# Shaping a nanobody against the resolvase RecU

The target, Holliday junction resolvase RecU from Bacillales (possibly a single domain): MYKGRAIAFEAKSTENPTRFDLKNIAHHQLDYLEKAEKMGAICFFLIEFSKDKSVFAVPLSVIQSHIRMSHQPKGKKSIPRADFDIYGHLVDQTERAPVDYLIHR

The starting binder, a 116-residue nanobody: QVQLVESGGGLVQPGGRLRLSCAASGFTFSLAIMQWYRQSPGTERELVAAIPARGDLTDYGDSVKGRFTISRDNAKTTVYLEMNSLKPEDTATYYCSALNRYGEYWGRGTQVTVSS

Folding the sequences together gives this model.
């Protein structure tokens, strides 16, 4: 519980400097977050690009959208690193609660 | 609040054309990926087209490639879907979607019916 809201997240890391492969997300991680969301939790992934130590918070719905697109014929199976600057929230090293940007929205 | 309002749907004959619009408000449009999805009764939603915030590559569903074109006007905060050579199988409710760092948002949809 954080600021009166339930939160749930899964952490992932990749050594690939240019993309995050969607196959790195296990079915049980999605199942966990989807159940937590139904219970009212704010749900997200923390994704680290280990080569430059950048960490992004990405809402569950954004990840679900990319997975849905990847199931289309010839759909992309990864998220390019540059796109995290658009639909990821870069976690500042001084930031103590990366979920804050989602609570006050 | 986020709003996505689709328009331009209707009844059209096979081989016809339609242009869908989605007027967006309540978020920074230039920082969002905009998408069109469609859904027929009894089926799952299907990606039709996507245009990234930084447009290096638009993406299309295989069944619409070469016939449909997605575009955006950031000054008008509007995304478009130009639909040419329409077929009966294009009949569906078409939904505008926005994807940003806060999540995924949906419009209410506009009906497109392709029939003789």
């Amino acid at each position: 519980m954080y600021k009166g809201r339930a939160i749930a997240f899964e952490a992932k890391s990749t050594e690939n400097p240019t993309r995050f492969d969607l196959k790195n997300i296990a079915h049980h991680q999605l199942d966990y977050l989807e159940k937590a969301e139904k219970m009212g939790a704010i749900c997200f992934f923390l994704i680290e690009f280990s080569k430059d130590k950048s960490v992004f918070a990405v809402p569950l719905s954004v990840i679900q959208s990319h997975i849905r697109m990847s199931h289309q014929p010839k759909g992309k199976k990864s998220i390019p690193r540059a796109d995290f600057d658009i639909y990821g929230h870069l976690v500042d090293q001084t930031e103590r609660a990366p979920v804050d940007y989602l609570i006050h929205r | 609040q986020v709003q996505l309002v689709e328009s331009g749907g209707g009844l059209v004959q096979p081989g016809g054309r339609l242009r869908l619009s989605c007027a967006a408000s309540g978020f920074t449009f230039s920082l969002a990926i905009m998408q069109w999805y469609r859904q027929s009764p009894g089926t799952e939603r299907e990606l039709v087209a996507a245009i990234p915030a930084r447009g290096d590559l638009t993406d299309y569903g295989d069944s619409v490639k070469g016939r449909f074109t997605i575009s955006r006007d950031n000054a008008k905060t509007t995304v478009y879907l130009e639909m040419n050579s329409l077929k009966p199988e294009d009949t569906a409710t078409y939904y505008c979607s926005a994807l940003n760092r806060y999540g995924e948002y949906w419009g209410r949809g506009t009906q497109v019916t392709v029939s003789s």

The site on the target spans a helical stretch from S61 to M69, another from A82 to Y87, and helical Y101 and H104. Strand residue P59 and loop residues Q72, K76, G88, H89 and R105 complete it. Numbering runs sequentially along each chain, without an antibody scheme.

Every complex here is a model, and every outcome is computed rather than measured. Each variant edits the best binder so far, the parent sequence, and is compared with it.

## CDR3 and the edge of CDR1

Binder N100, in CDR3, only grazes target V62 and Y87. How would you describe the impact of N100L on binding?

Result: Strongly negative, the prediction says. The model finds no reliable pose. Perhaps this spot suits a polar amide better than a branched hydrocarbon.

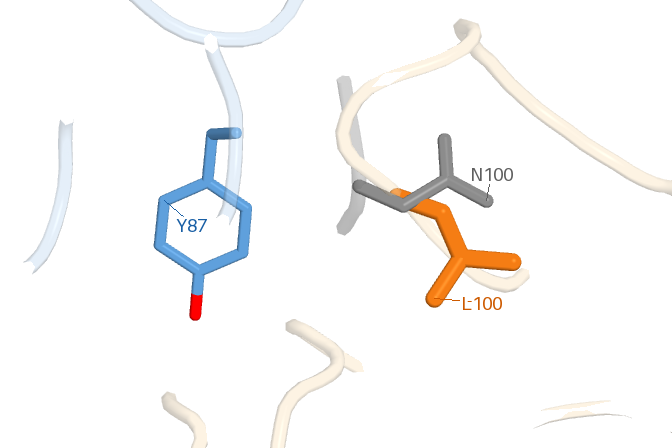
N100L beside target Y87, with the old side chain gray, the new one orange and target residues blue. These views use one predicted model apiece and draw its polar contacts as dashes; some don't hold up in repeat predictions, and the text doesn't count them.

Binder R101 hydrogen-bonds to target D85 and Y101 and rests on Y87 and G88. Binder E104 bonds to target S61 and S65 and pairs with R68. Which way does binding move with R101G and E104D?

Result: Downward, by prediction, and the pose becomes uncertain. Glycine removes a whole side chain and aspartate shortens an acid's reach, so either could be responsible.

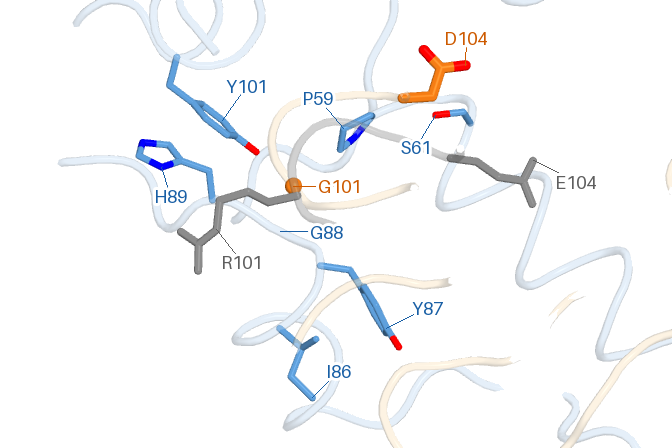
R101G and E104D with target S61, Y87, G88 and Y101.

In CDR1, binder F27 brushes target R105. What outcome do you expect from F27Y?

Result: Likely impaired binding, with no dependable pose. So faint a contact does not explain why one added hydroxyl matters.

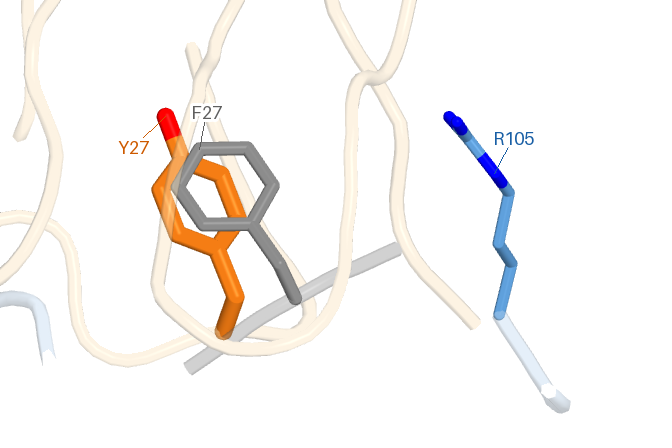
F27Y near target R105.

Binder Y105, in CDR3, also makes only glancing contact with target R105. Is Y105D harmful or helpful?

Result: Very helpful in the prediction, and this variant becomes the parent sequence. The aspartate forms a salt bridge with target R105, while binder Q35, L47 and D59 gain contacts with target R68. A few others lapse. Charge pairing at both arginines probably drives the gain.

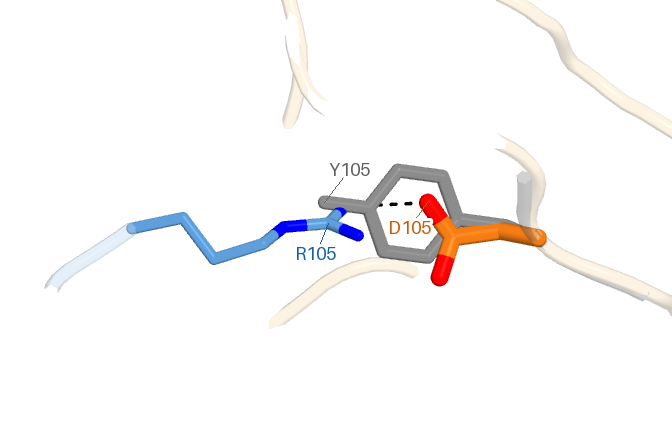
Y105D and target R105, with the old binder laid onto the new pose.

Binder N100 now lies lightly against target P59, V62 and Y87. Does N100Q improve complementarity?

Result: No, predicted binding worsens sharply. Glutamine trades a faint touch on target Y87 for one on R105, which hardly accounts for the drop.

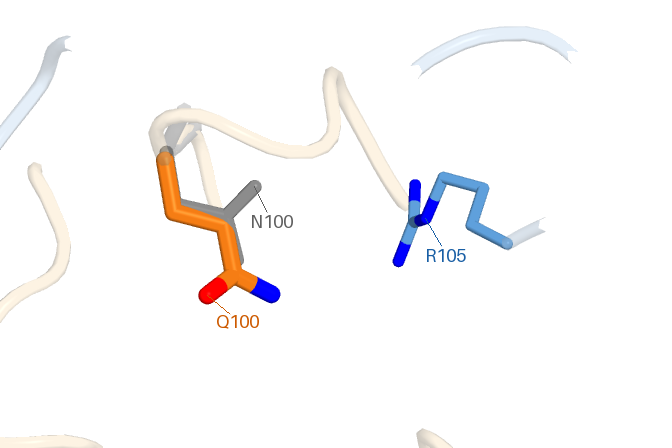
N100Q near target R105.

## The loops facing target M69 and I86

In CDR2, binder P52 rests on target M69, while binder A53 lies against target Y87 and bonds to it through the backbone. What would you expect from P52S with A53P?

Result: Expect much weaker binding. Serine scarcely reaches target M69, and proline, which has no backbone NH, keeps the packing on Y87 but loses the hydrogen bond. Either loss could matter.

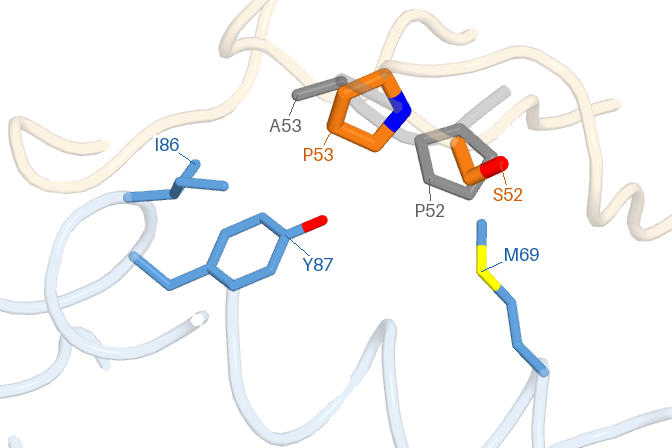
P52S and A53P with target M69, I86 and Y87.

Binder L31, in CDR1, sits on target I86, binder P52 on target M69, and binder E104 now only skims target S61 and R105. How would you describe the combined impact of L31R, P52L and E104D?

Result: Positive, most likely, and all three edits carry forward. Binder R31 stays on target I86, L52 covers both H66 and M69, and D104 has no steady partner. Binder R101 and Y102 gain target H89, though the salt bridge to target R105 goes. Broader hydrophobic packing may help, but no edit can be credited alone.

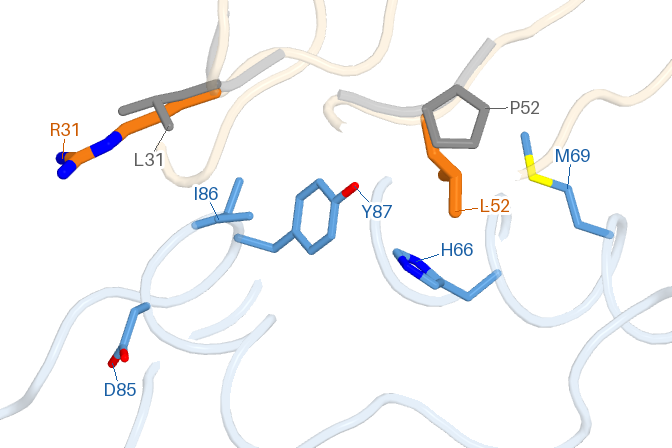
P52L and L31R with target H66, M69 and I86.

Binder R101 now bonds to the backbone of target D85 and G88, lies along Y87 and H89, and uses its own backbone to hold target Y101. In which direction does R101D move binding?

Result: Steeply downward in the model, with no convincing pose. Arginine donates hydrogen bonds to backbone carbonyls. Like glycine earlier, aspartate probably lacks both the reach and the donors.

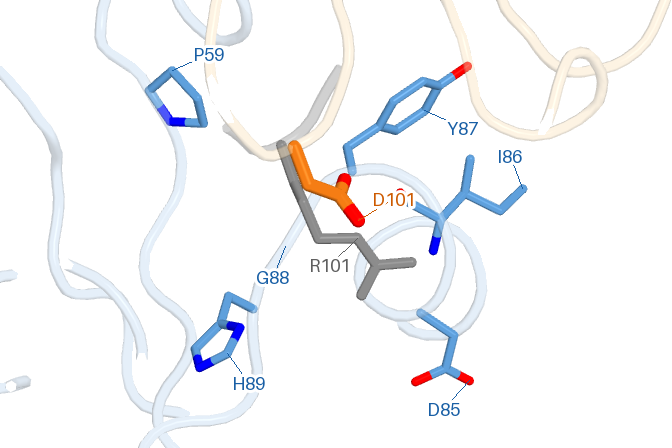
R101D laid onto the earlier design's pose, with target D85, Y87, G88 and H89.

Binder R31 leans on target I86, and binder L57, in CDR2, on target K76. What do you expect from R31K with L57V?

Result: Likely improved binding, making this the parent sequence. Lysine keeps the contact with target I86, while valine meets target M69, K74 and G75. The shorter side chain may nestle better, though this pair cannot separate the two effects.

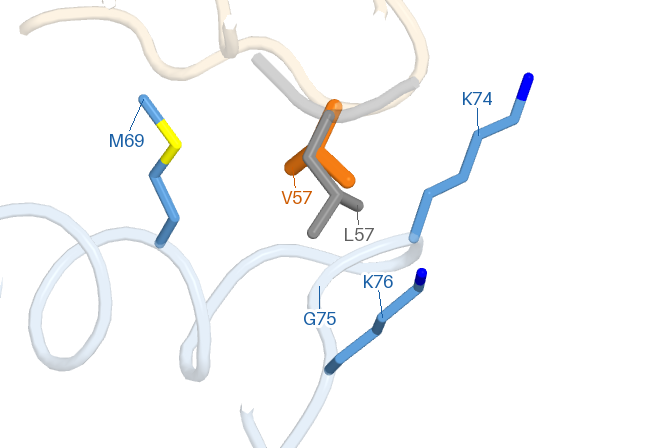
L57V with target M69, K74, G75 and K76.

Binder K31 sits against target I86. Is K31R, on its own, harmful or helpful?

Result: Very harmful, as modelled. Arginine adds a hydrogen bond to the backbone of target D85, but binder R101 loses its backbone bond to target Y101. The two arginines may compete near D85. Although R31 once belonged to an improved variant, lysine is favored in this setting.

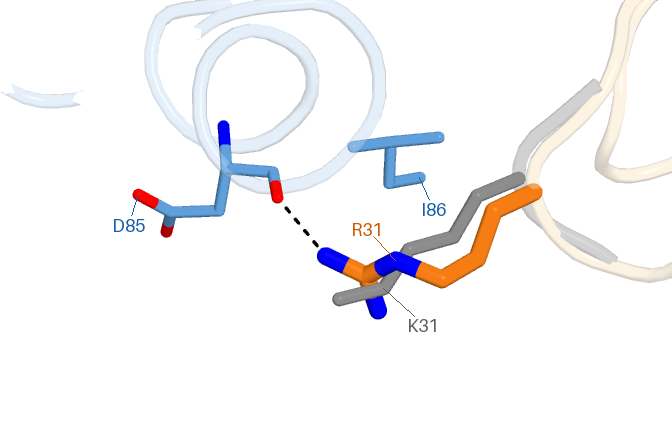
K31R with target D85 and I86.

## CDR2 and CDR3 across the site

Binder T58, in CDR2, grazes target Q72, and binder L99, in CDR3, rests on target S61 and V62. Do T58V and L99F improve complementarity?

Result: No, computed binding is far worse and no pose is trustworthy. A phenyl ring may crowd the helix, or the lost threonine hydroxyl may matter.

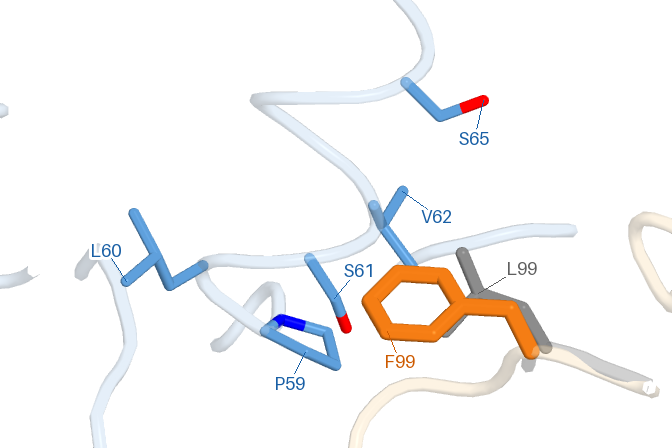
L99F laid onto the earlier design's pose, with target S61, V62 and S65.

Binder N100 brushes target P59 and V62, and binder D105 has no steady partner. What would you expect from N100Q with D105Y?

Result: Expect stronger binding, probably, and both edits are kept. Neither position gains a contact. Elsewhere, binder I33 replaces L99 on target V62, T58 replaces D59 in bonding to target Q72, and D104 bonds to target S61. The benefit looks indirect. N100Q hurt earlier and D105 has since lost its salt bridge, so context seems to govern both.

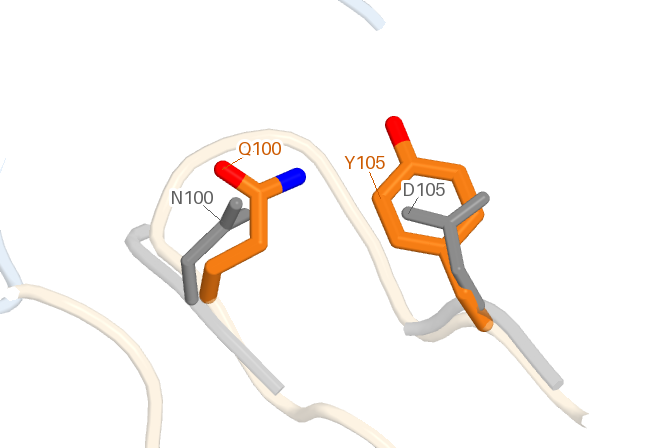
N100Q and D105Y, with no target residue close enough to be drawn.

Binder A53 still lies against target Y87 and holds it by a backbone hydrogen bond. How would you describe the impact of A53T?

Result: Strongly negative, most likely. That bond disappears, as it did with proline, and binder I33 and R54 slip off target V62 and I86. A larger side chain plausibly displaces the loop.

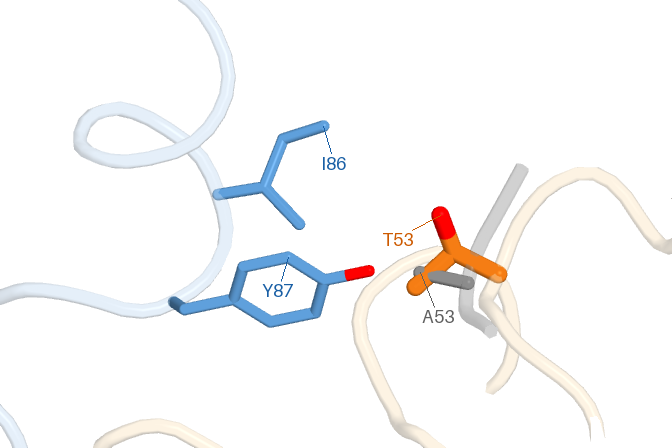
A53T with target I86 and Y87.

Binder Y102, in CDR3, hydrogen-bonds to target H89, packs against H89, Y101 and H104, and makes a backbone bond to target R105. Which way does Y102I move binding?

Result: Sharply downward, by prediction. Isoleucine contacts only target R105, and packing on V62, R68 and M69 also thins. This aromatic cluster appears to need a flat ring with a polar tip.

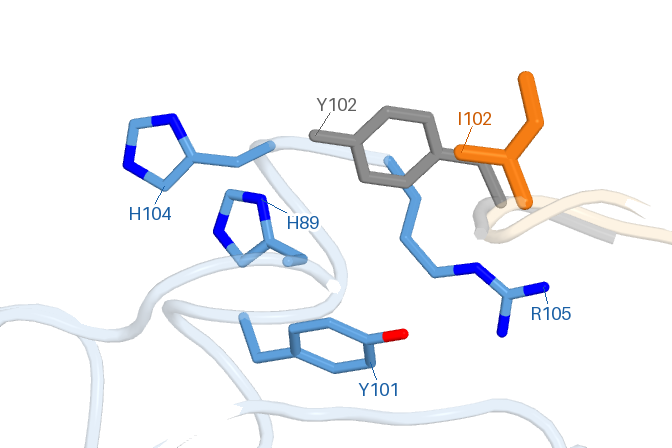
Y102I with target H89, Y101, H104 and R105.

Binder R54, in CDR2, forms a salt bridge with target D83 and rests on I86. What outcome do you expect from R54K?

Result: Likely comparable binding, and the parent sequence stays. Lysine preserves both contacts, though it comes near the like-charged target K76. Either long, positive side chain seems to serve.

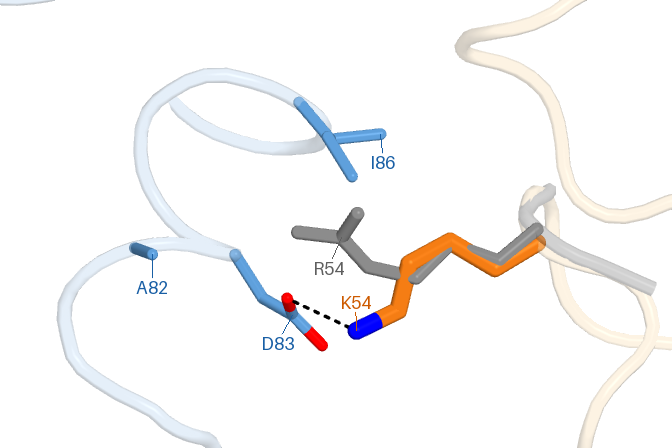
R54K with target A82, D83 and I86.

Binder T58 bonds through its backbone to target Q72, and binder Y102 sits among target H89, Y101 and H104. Are T58S and Y102K together harmful or helpful?

Result: Harmful in the prediction. Serine loses the bond to target Q72, and lysine finds no steady partner. Losing the ring again is a plausible cause, though T58S may contribute.

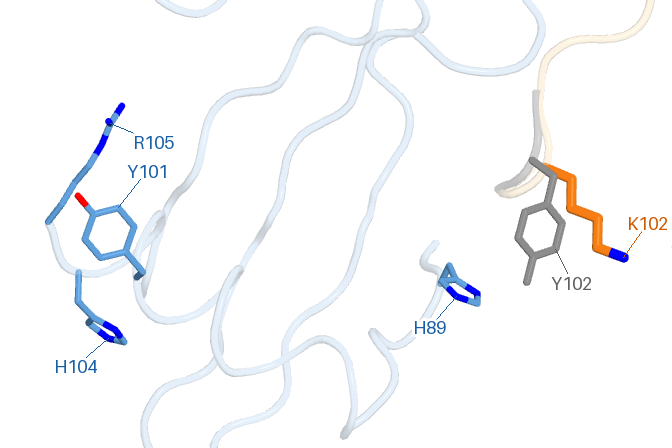
Y102K with target H89, Y101, H104 and R105.

## What the target wants

The best design is the variant made by N100Q with D105Y. It differs from the start by L31K, P52L, L57V, N100Q and E104D, and is predicted to bind far better, with a confidently modelled interface.

Its sequence: QVQLVESGGGLVQPGGRLRLSCAASGFTFSKAIMQWYRQSPGTERELVAAILARGDVTDYGDSVKGRFTISRDNAKTTVYLEMNSLKPEDTATYYCSALQRYGDYWGRGTQVTVSS

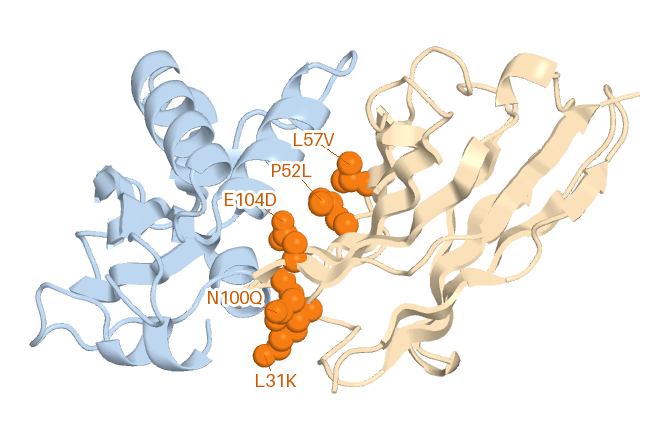
The final complex, with the target pale blue, the binder pale orange and the side chains that differ from the start as orange spheres.

In CDR3, the predictions favor arginine at binder 101 to bond with the target backbone at D85, I86 and G88, and tyrosine at binder 102 for the cluster of target H89, Y101 and H104. In CDR2, they favor a small alanine at 53 against target Y87 and a positive charge at 54 for target D83. In CDR1, lysine at 31 suits target I86.

Along the target's helix, the favored design places aliphatic side chains: I33 on V62, L47 on R68, L52 and V57 on M69, and L99 on S61. Binder D59 pairs with target R68, and binder D104 bonds to target S61. These roles are less certain, since none was tested by a lone edit.

The predictions argue against removing or reversing the charge at binder 101, replacing the ring at 102, enlarging 53, adding a hydroxyl to F27 or restoring arginine at 31. Choices at binder 100 and 105 depend on their neighbors, so an edit there needs reassessing whenever the parent sequence changes.